# Redesigning a minibinder against a bacterial oxidoreductase

The target was a bacterial deazaflavin-dependent oxidoreductase of the nitroreductase family.

Target sequence: MNTHRFVKPIMQGLTKLHTLLYNKYGGRFLGTLFGNPICMITTVGRKSGSLRTIPLLTIPYEDDYILVASSGGSPEHPAWYYNLIHQPRIEMTVNSNTFTADARQLSDEEKDSLWPFIIEACSFYEEYRKKTSRNIPVFICSPIS

Starting binder sequence: MKFIEGMTREETIESIFRQSALLNENLKKIKKALGRDPDEVKDRMGFADLIILEIIEQIKKLQ

The predicted pose of the binder on its target:
Amino acid sequence: MNTHRFVKPIMQGLTKLHTLLYNKYGGRFLGTLFGNPICMITTVGRKSGSLRTIPLLTIPYEDDYILVASSGGSPEHPAWYYNLIHQPRIEMTVNSNTFTADARQLSDEEKDSLWPFIIEACSFYEEYRKKTSRNIPVFICSPIS
Amino acid sequence: MKFIEGMTREETIESIFRQSALLNENLKKIKKALGRDPDEVKDRMGFADLIILEIIEQIKKLQ
Repeated sequence: MNTHRFVKPIMQGLTKLHTLLYNKYGGRFLGTLFGNPICMITTVGRKSGSLRTIPLLTIPYEDDYILVASSGGSPEHPAWYYNLIHQPRIEMTVNSNTFTADARQLSDEEKDSLWPFIIEACSFYEEYRKKTSRNIPVFICSPIS
Repeated sequence: MKFIEGMTREETIESIFRQSALLNENLKKIKKALGRDPDEVKDRMGFADLIILEIIEQIKKLQ
């Protein structure tokens, strides 16, 4: 019995399925979390001045993109929060499309108004909010061009 | 939520596999930044937590 005969066709089938799903869904399985896009943001490091590119979950909202600075429920803000405050004009990549955006921190009132939409998109943000006493910052990023 | 609804069992399993690969790539970046860029480590740890939460939620849906 040549077991190599069965392994090769099975692996070829799995490879074809993977390729088909990737082509059909256009990277949705590779670029989403909880049905929302994974973006890359490039910020200017507050202390170093160096460019830093990190992945984040984003929630599309109208023509803009919401970022939630939950940091996994940590009592500290993520480093990218301070970088956005320092230089709010950033480069964003969403769905393989790269553009310049201005990041604006929402007021508490704006955040409270949008919070139901945010947790409908990603319910775990409510659990993060419960884990920390810190006021979780929320940004809205507006493409410039 | 709506983007997750309606996924087949097979699509859910494929998504778990893809998110596990994403987590592994993120962990490699953390290891490379460790001891050199604590801010990158911190931010990537937050991203890792999101990936883990999705993997767990998708596994629960297979039950």

All structures and binding outcomes here were computed by a model, not measured.

## Candidate 1

The Ile4Phe and Asp43Glu variant was predicted to bind about as well as the starting design, which remained the incumbent. Binder Glu43 kept the hydrogen bonds to the backbone of target Ala79 and Trp80 and added a salt bridge to target Arg52. Losses elsewhere, including binder Lys42's hydrogen bond to target His77, may have offset this. Binder Phe4 only grazed target Phe34.

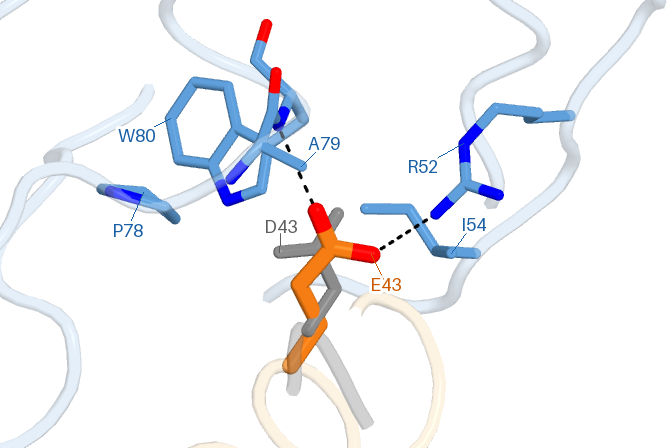
Asp43Glu is shown with the old side chain gray, the new one orange, and target Arg52, Ile54, Ala79 and Trp80 blue. Dashes in these pictures mark polar contacts in a single prediction; the text goes by what most predictions agree on, which may be fewer bonds.

## Candidate 2

Glu11Tyr and Phe47Gln were modeled together and appeared to impair binding severely. Binder Phe47 had rested against target Leu33, Ile38, Pro55 and Leu56. Glutamine lost the first two and hydrogen-bonded to the target's Leu57 backbone as the binder shifted. Position 11 made no lasting contact, so losing the ring from this hydrophobic patch was the likelier cause.

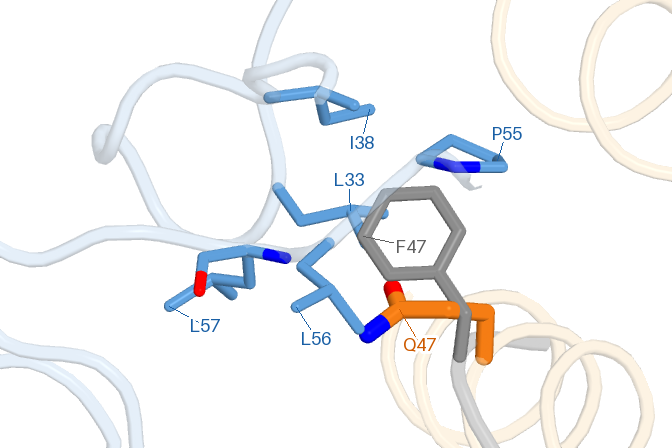
Phe47Gln is shown with target Leu33, Ile38, Pro55, Leu56 and Leu57.

## Candidate 3

There was reason to expect that Asp37Glu, Glu40Leu and Leu53Ile made binding neither stronger nor weaker. In the binder, Glu37 preserved the salt bridge to target Arg52, Leu40 merely brushed the target, and Ile53 traded target Phe124 for Phe34 while keeping Tyr128.

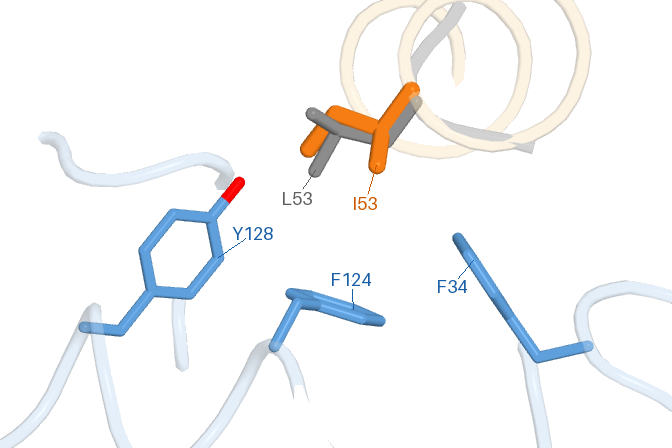
Leu53Ile is shown with target Phe34, Phe124 and Tyr128.

## Candidate 4

The Glu54Val variant was expected to bind about as tightly as the incumbent. Valine gave up a hydrogen bond to the backbone of target Phe34 but reached target Phe124. The binder shifted, and new nonpolar contacts may have compensated for the lost bond.

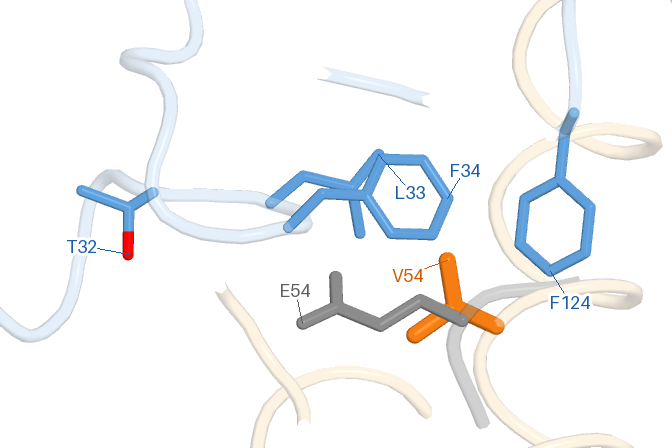
Glu54Val is shown with target Leu33, Phe34 and Phe124.

## Candidate 5

When modeled, Phe3Ser with Asp43Phe appeared to weaken binding greatly, and the binder could not be placed reliably. Phenylalanine cannot accept the hydrogen bonds that binder Asp43 had made with the target backbone, a plausible cause. However, binder Phe3 had touched target Gly35, and its loss may also have mattered.

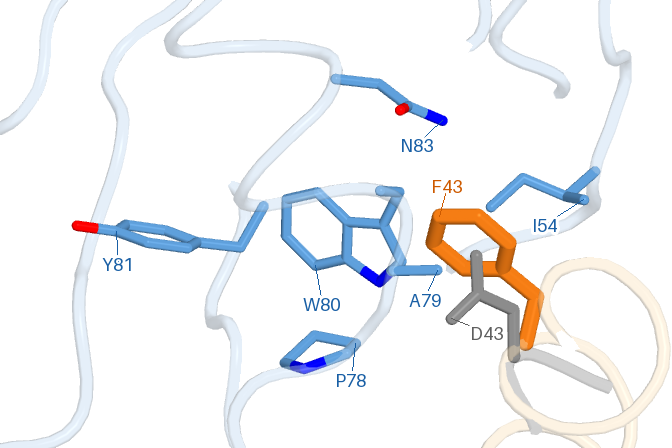
Asp43Phe is overlaid on the earlier pose beside target Ile54, Ala79 and Trp80.

## Candidate 6

Arg44Thr and Leu53Val gave little reason to expect stronger or weaker binding. Binder Thr44 lost arginine's contact with target Pro55, suggesting that it was dispensable. Binder Val53 stayed against target Phe124 and exchanged target Tyr128 for Phe34.

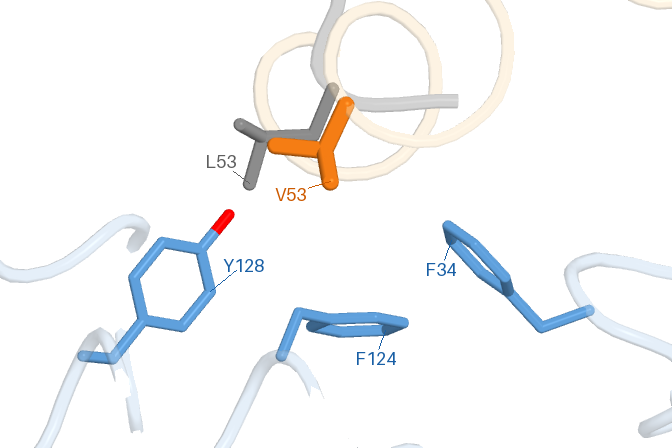
Leu53Val is shown with target Phe34, Phe124 and Tyr128.

## Candidate 7

The Glu14Ala and Asp49Ile variant was predicted to bind much like the incumbent. Binder position 14 lay outside the interface. Binder Ile49 still touched target Gly72 but lost the hydrogen bond to target Tyr128, and binder Leu50 and Leu53 also left that ring. The contacts did not explain why this cost so little.

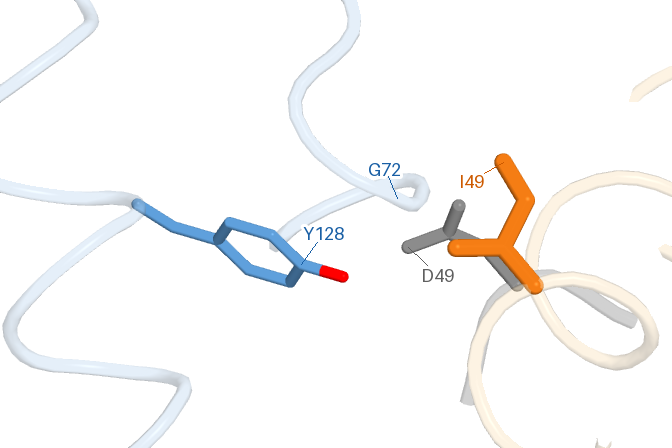
Asp49Ile is shown with target Gly72 and Tyr128.

## Candidate 8

Modeled together, Glu11Asp, Phe47Lys and Ile51Ser appeared to impair binding severely, leaving no trustworthy complex. Binder Phe47 and Ile51 had both leaned on target Leu33. A charge and a small polar group probably suited that greasy surface poorly, although no change was isolated.

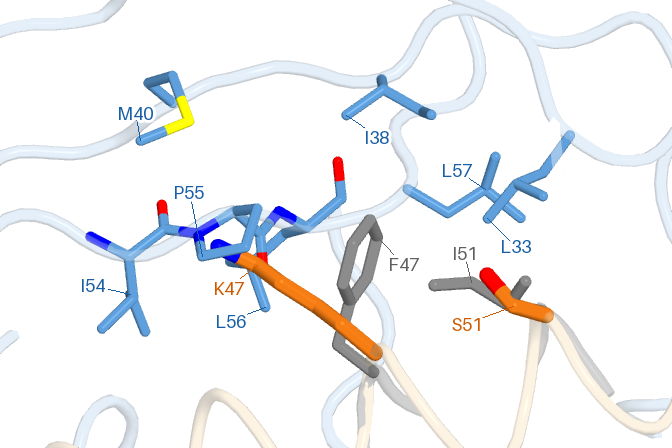
Phe47Lys and Ile51Ser are overlaid on the earlier pose beside target Leu33, Ile38, Pro55 and Leu56.

## Candidate 9

There was reason to expect that Lys42Met and Leu50Gln made binding weaker. Binder Met42 lost the salt bridge to target Glu76 and the hydrogen bond to the target's His77 backbone. Binder Gln50 left target Leu57 and Tyr128, instead touching Phe124 and hydrogen-bonding to Tyr125. The lost charge pair, the lost hydrophobic packing or both could have been responsible.

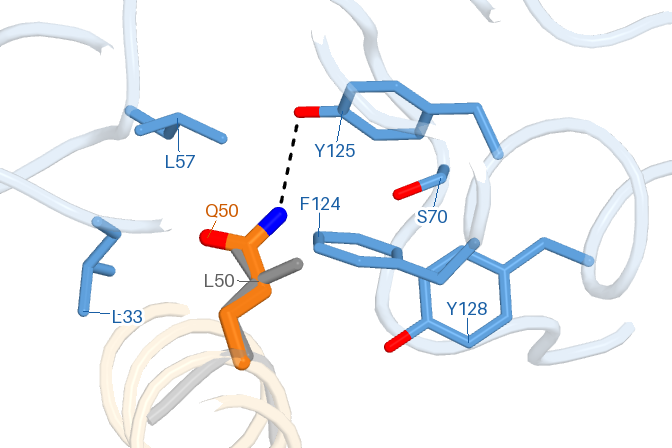
Leu50Gln is shown with target Leu57, Phe124, Tyr125 and Tyr128.

## Candidate 10

The Glu54Asp variant was expected to bind about as well as the incumbent. The shorter acid still lay against target Leu33 and Phe34 and kept the hydrogen bond to the latter's backbone, so the extra length seemed unnecessary.

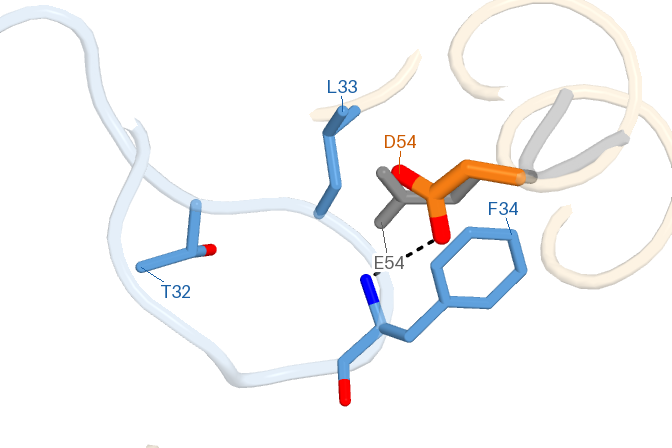
Glu54Asp is shown with target Thr32, Leu33 and Phe34.

## Candidate 11

Asp43Asn was modeled alone and appeared to impair binding. Asparagine still hydrogen-bonded to the backbone of target Ala79 and Trp80, but no longer packed against Ala79, and binder Lys42 lost its bond to target His77. A charged carboxylate probably suited these backbone amides, at the start of a target helix, better than a neutral side chain did.

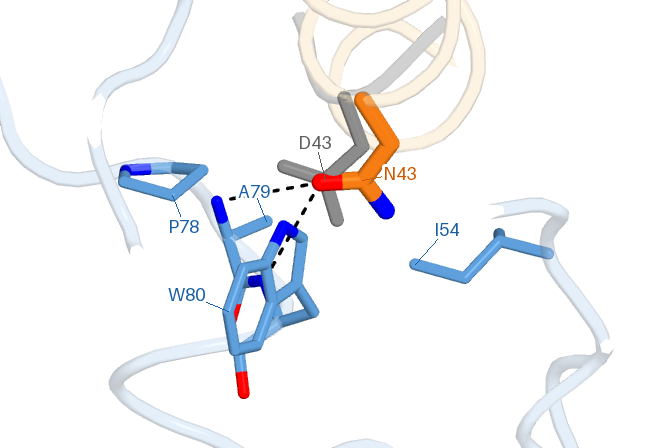
Asp43Asn is shown with target Ile54, Pro78, Ala79 and Trp80.

## Candidate 12

There was reason to expect that Glu40Met made binding stronger, and this candidate became the incumbent. Glu40, in the binder's second helix, had only skimmed target Arg52, whereas methionine settled against target Ile54. Leucine had scarcely reached that residue in candidate 3, suggesting that length and flexibility mattered alongside hydrophobicity.

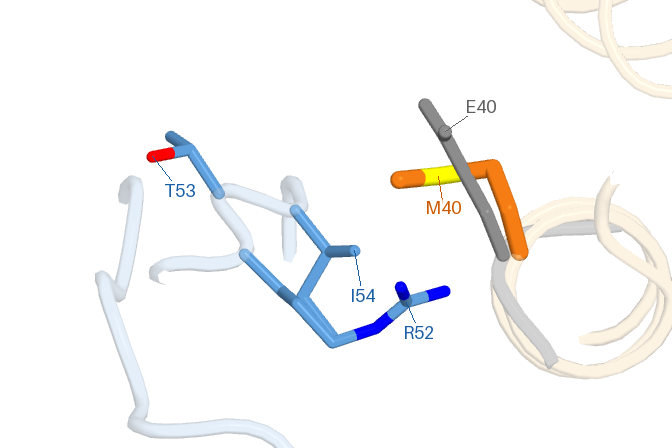
Glu40Met is shown with target Arg52, Thr53 and Ile54.

## Candidate 13

The Asp49Pro and Leu53Asp variant was predicted to bind more tightly than the incumbent, and both changes were carried forward. Binder Pro49 remained against target Gly72 and Tyr128, now hydrogen-bonding to the tyrosine through its backbone. Binder Asp53 also hydrogen-bonded to that tyrosine, and binder Leu50 gained contact with target Tyr125. A closer fit to these aromatic residues was a plausible explanation, but neither change could be credited alone.

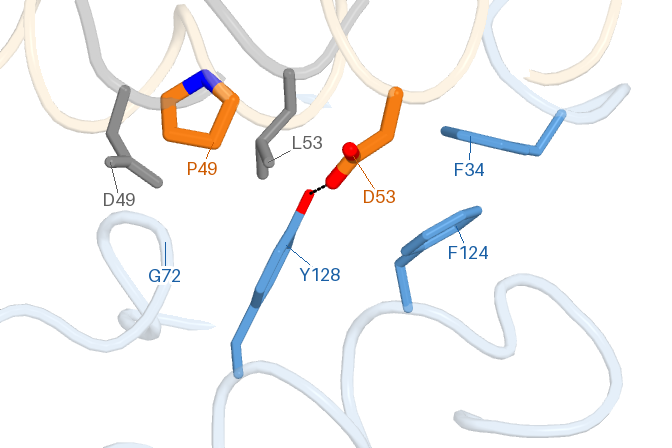
Asp49Pro and Leu53Asp are shown with target Gly72, Phe124 and Tyr128.

## Candidate 14

In the model, Asp39Ile appeared to weaken binding sharply, and no dependable binding geometry emerged. Binder Asp39 had simply rested on target Ala79, which hardly explained so large an effect. Aspartate often stabilizes the start of a helix, so isoleucine may have disturbed the binder's second helix.

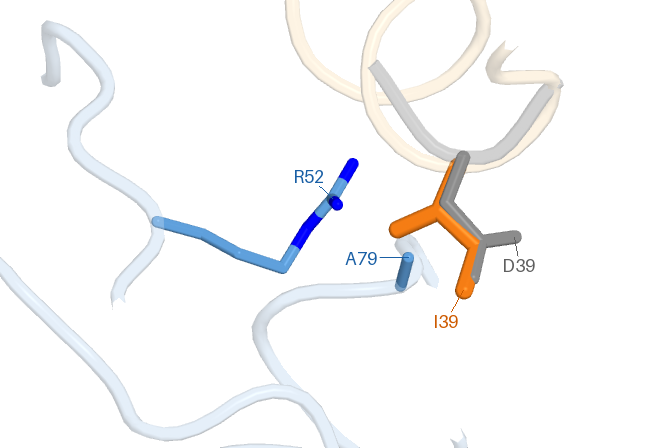
Asp39Ile is overlaid on the earlier pose beside target Arg52 and Ala79.

## Candidate 15

Lys28Arg was expected to make binding neither stronger nor weaker, and it was not kept. The change preserved a positive charge in the binder's first helix, where neither side chain consistently reached the target.

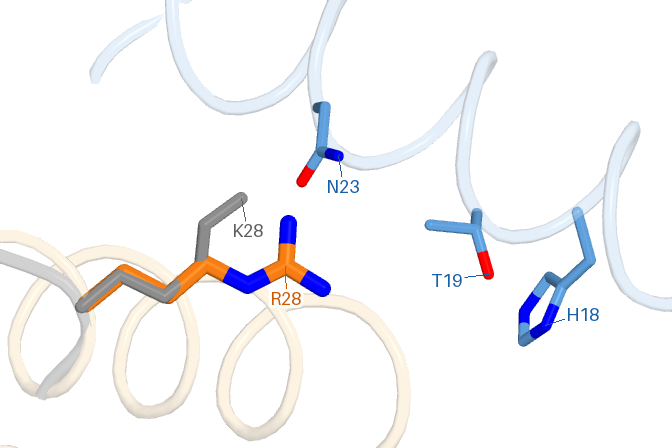
Lys28Arg is shown with target His18, Thr19 and Asn23.

## Candidate 16

The Met1Ser, Phe17Ile and Gln58Met variant was predicted to bind more tightly and replaced the incumbent. None of these positions held a stable target contact before or after. Elsewhere, binder Phe3 picked up contact with target Gly35, and binder Ile4 with target Phe34. The benefit may therefore have come indirectly through the binder's N-terminal loop, though the responsible change was unclear.

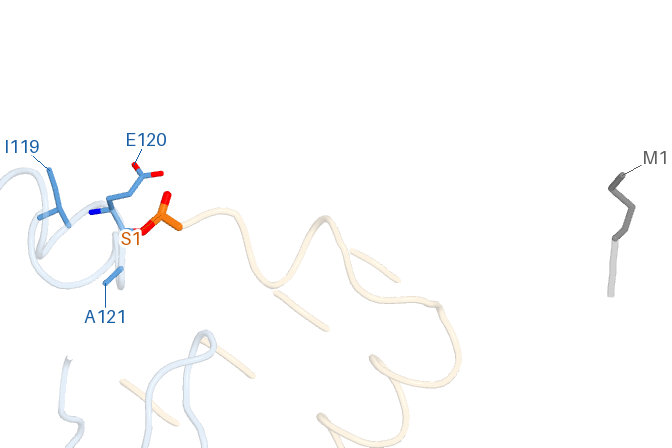
Met1Ser is shown with target Ile119, Glu120 and Ala121, with the old binder overlaid on the new pose.

## Candidate 17

Ile51Glu was modeled alone and appeared to impair binding severely, so it was discarded. Binder Ile51 had covered target Leu33, and the variant could not be positioned with confidence. Burying a carboxylate against that nonpolar side chain was probably costly.

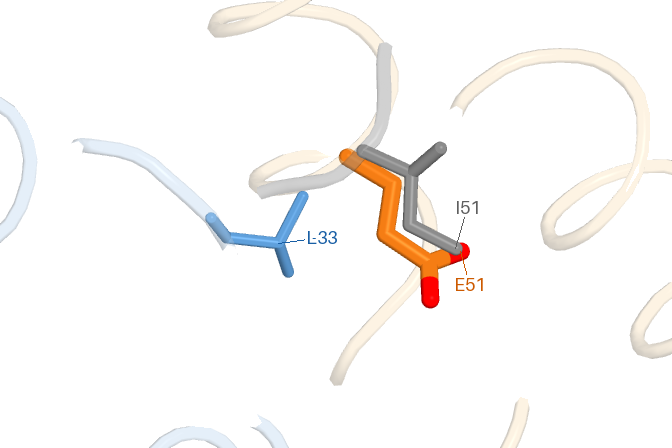
Ile51Glu is overlaid on the earlier pose beside target Leu33.

## The final design

Candidate 16 was the best overall, carrying Met1Ser, Phe17Ile, Glu40Met, Asp49Pro, Leu53Asp and Gln58Met. It was predicted to bind far better than the starting design, with a confidently modeled interface.

Final binder sequence: SKFIEGMTREETIESIIRQSALLNENLKKIKKALGRDPDMVKDRMGFAPLIIDEIIEMIKKLQ

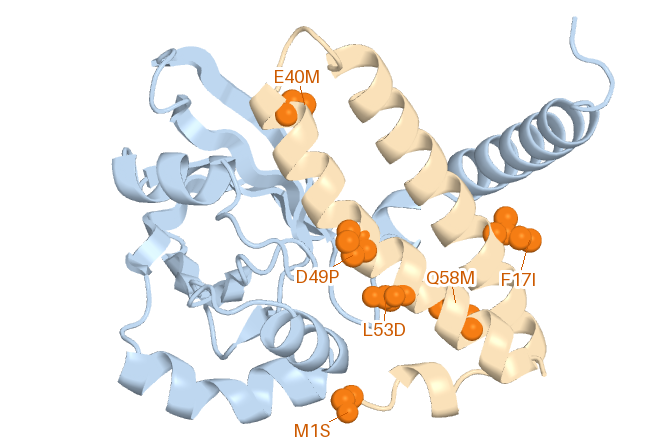
The final complex is shown with the target pale blue, the binder pale orange, and side chains that differ from the start as orange spheres.

## What this target wants from a binder

The predictions favored a hydrophobic face on the binder's second helix: aromatic Phe47 against target Leu33, Ile38, Pro55 and Leu56, aliphatic Ile51 against target Leu33, and Leu50 among target Phe34, Leu57, Tyr125 and Tyr128. A long, flexible methionine at binder position 40 extended this packing to target Ile54.

Around that face, they favored well-placed polar groups. Binder position 43 did best with a carboxylate facing the backbone of target Ala79 and Trp80. Binder Pro49 and Asp53 were favored as a pair around target Tyr128. Binder Asp39 seemed worth preserving, as did, less certainly, Lys42 opposite target Glu76. Binder positions 37, 44 and 54 tolerated the replacements tried.

The predictions argued against a charge at binder position 51, a neutral residue at 43 and isoleucine at 39. Polar replacements for binder Phe47 and Leu50 also looked best avoided, although that evidence came only from combined changes.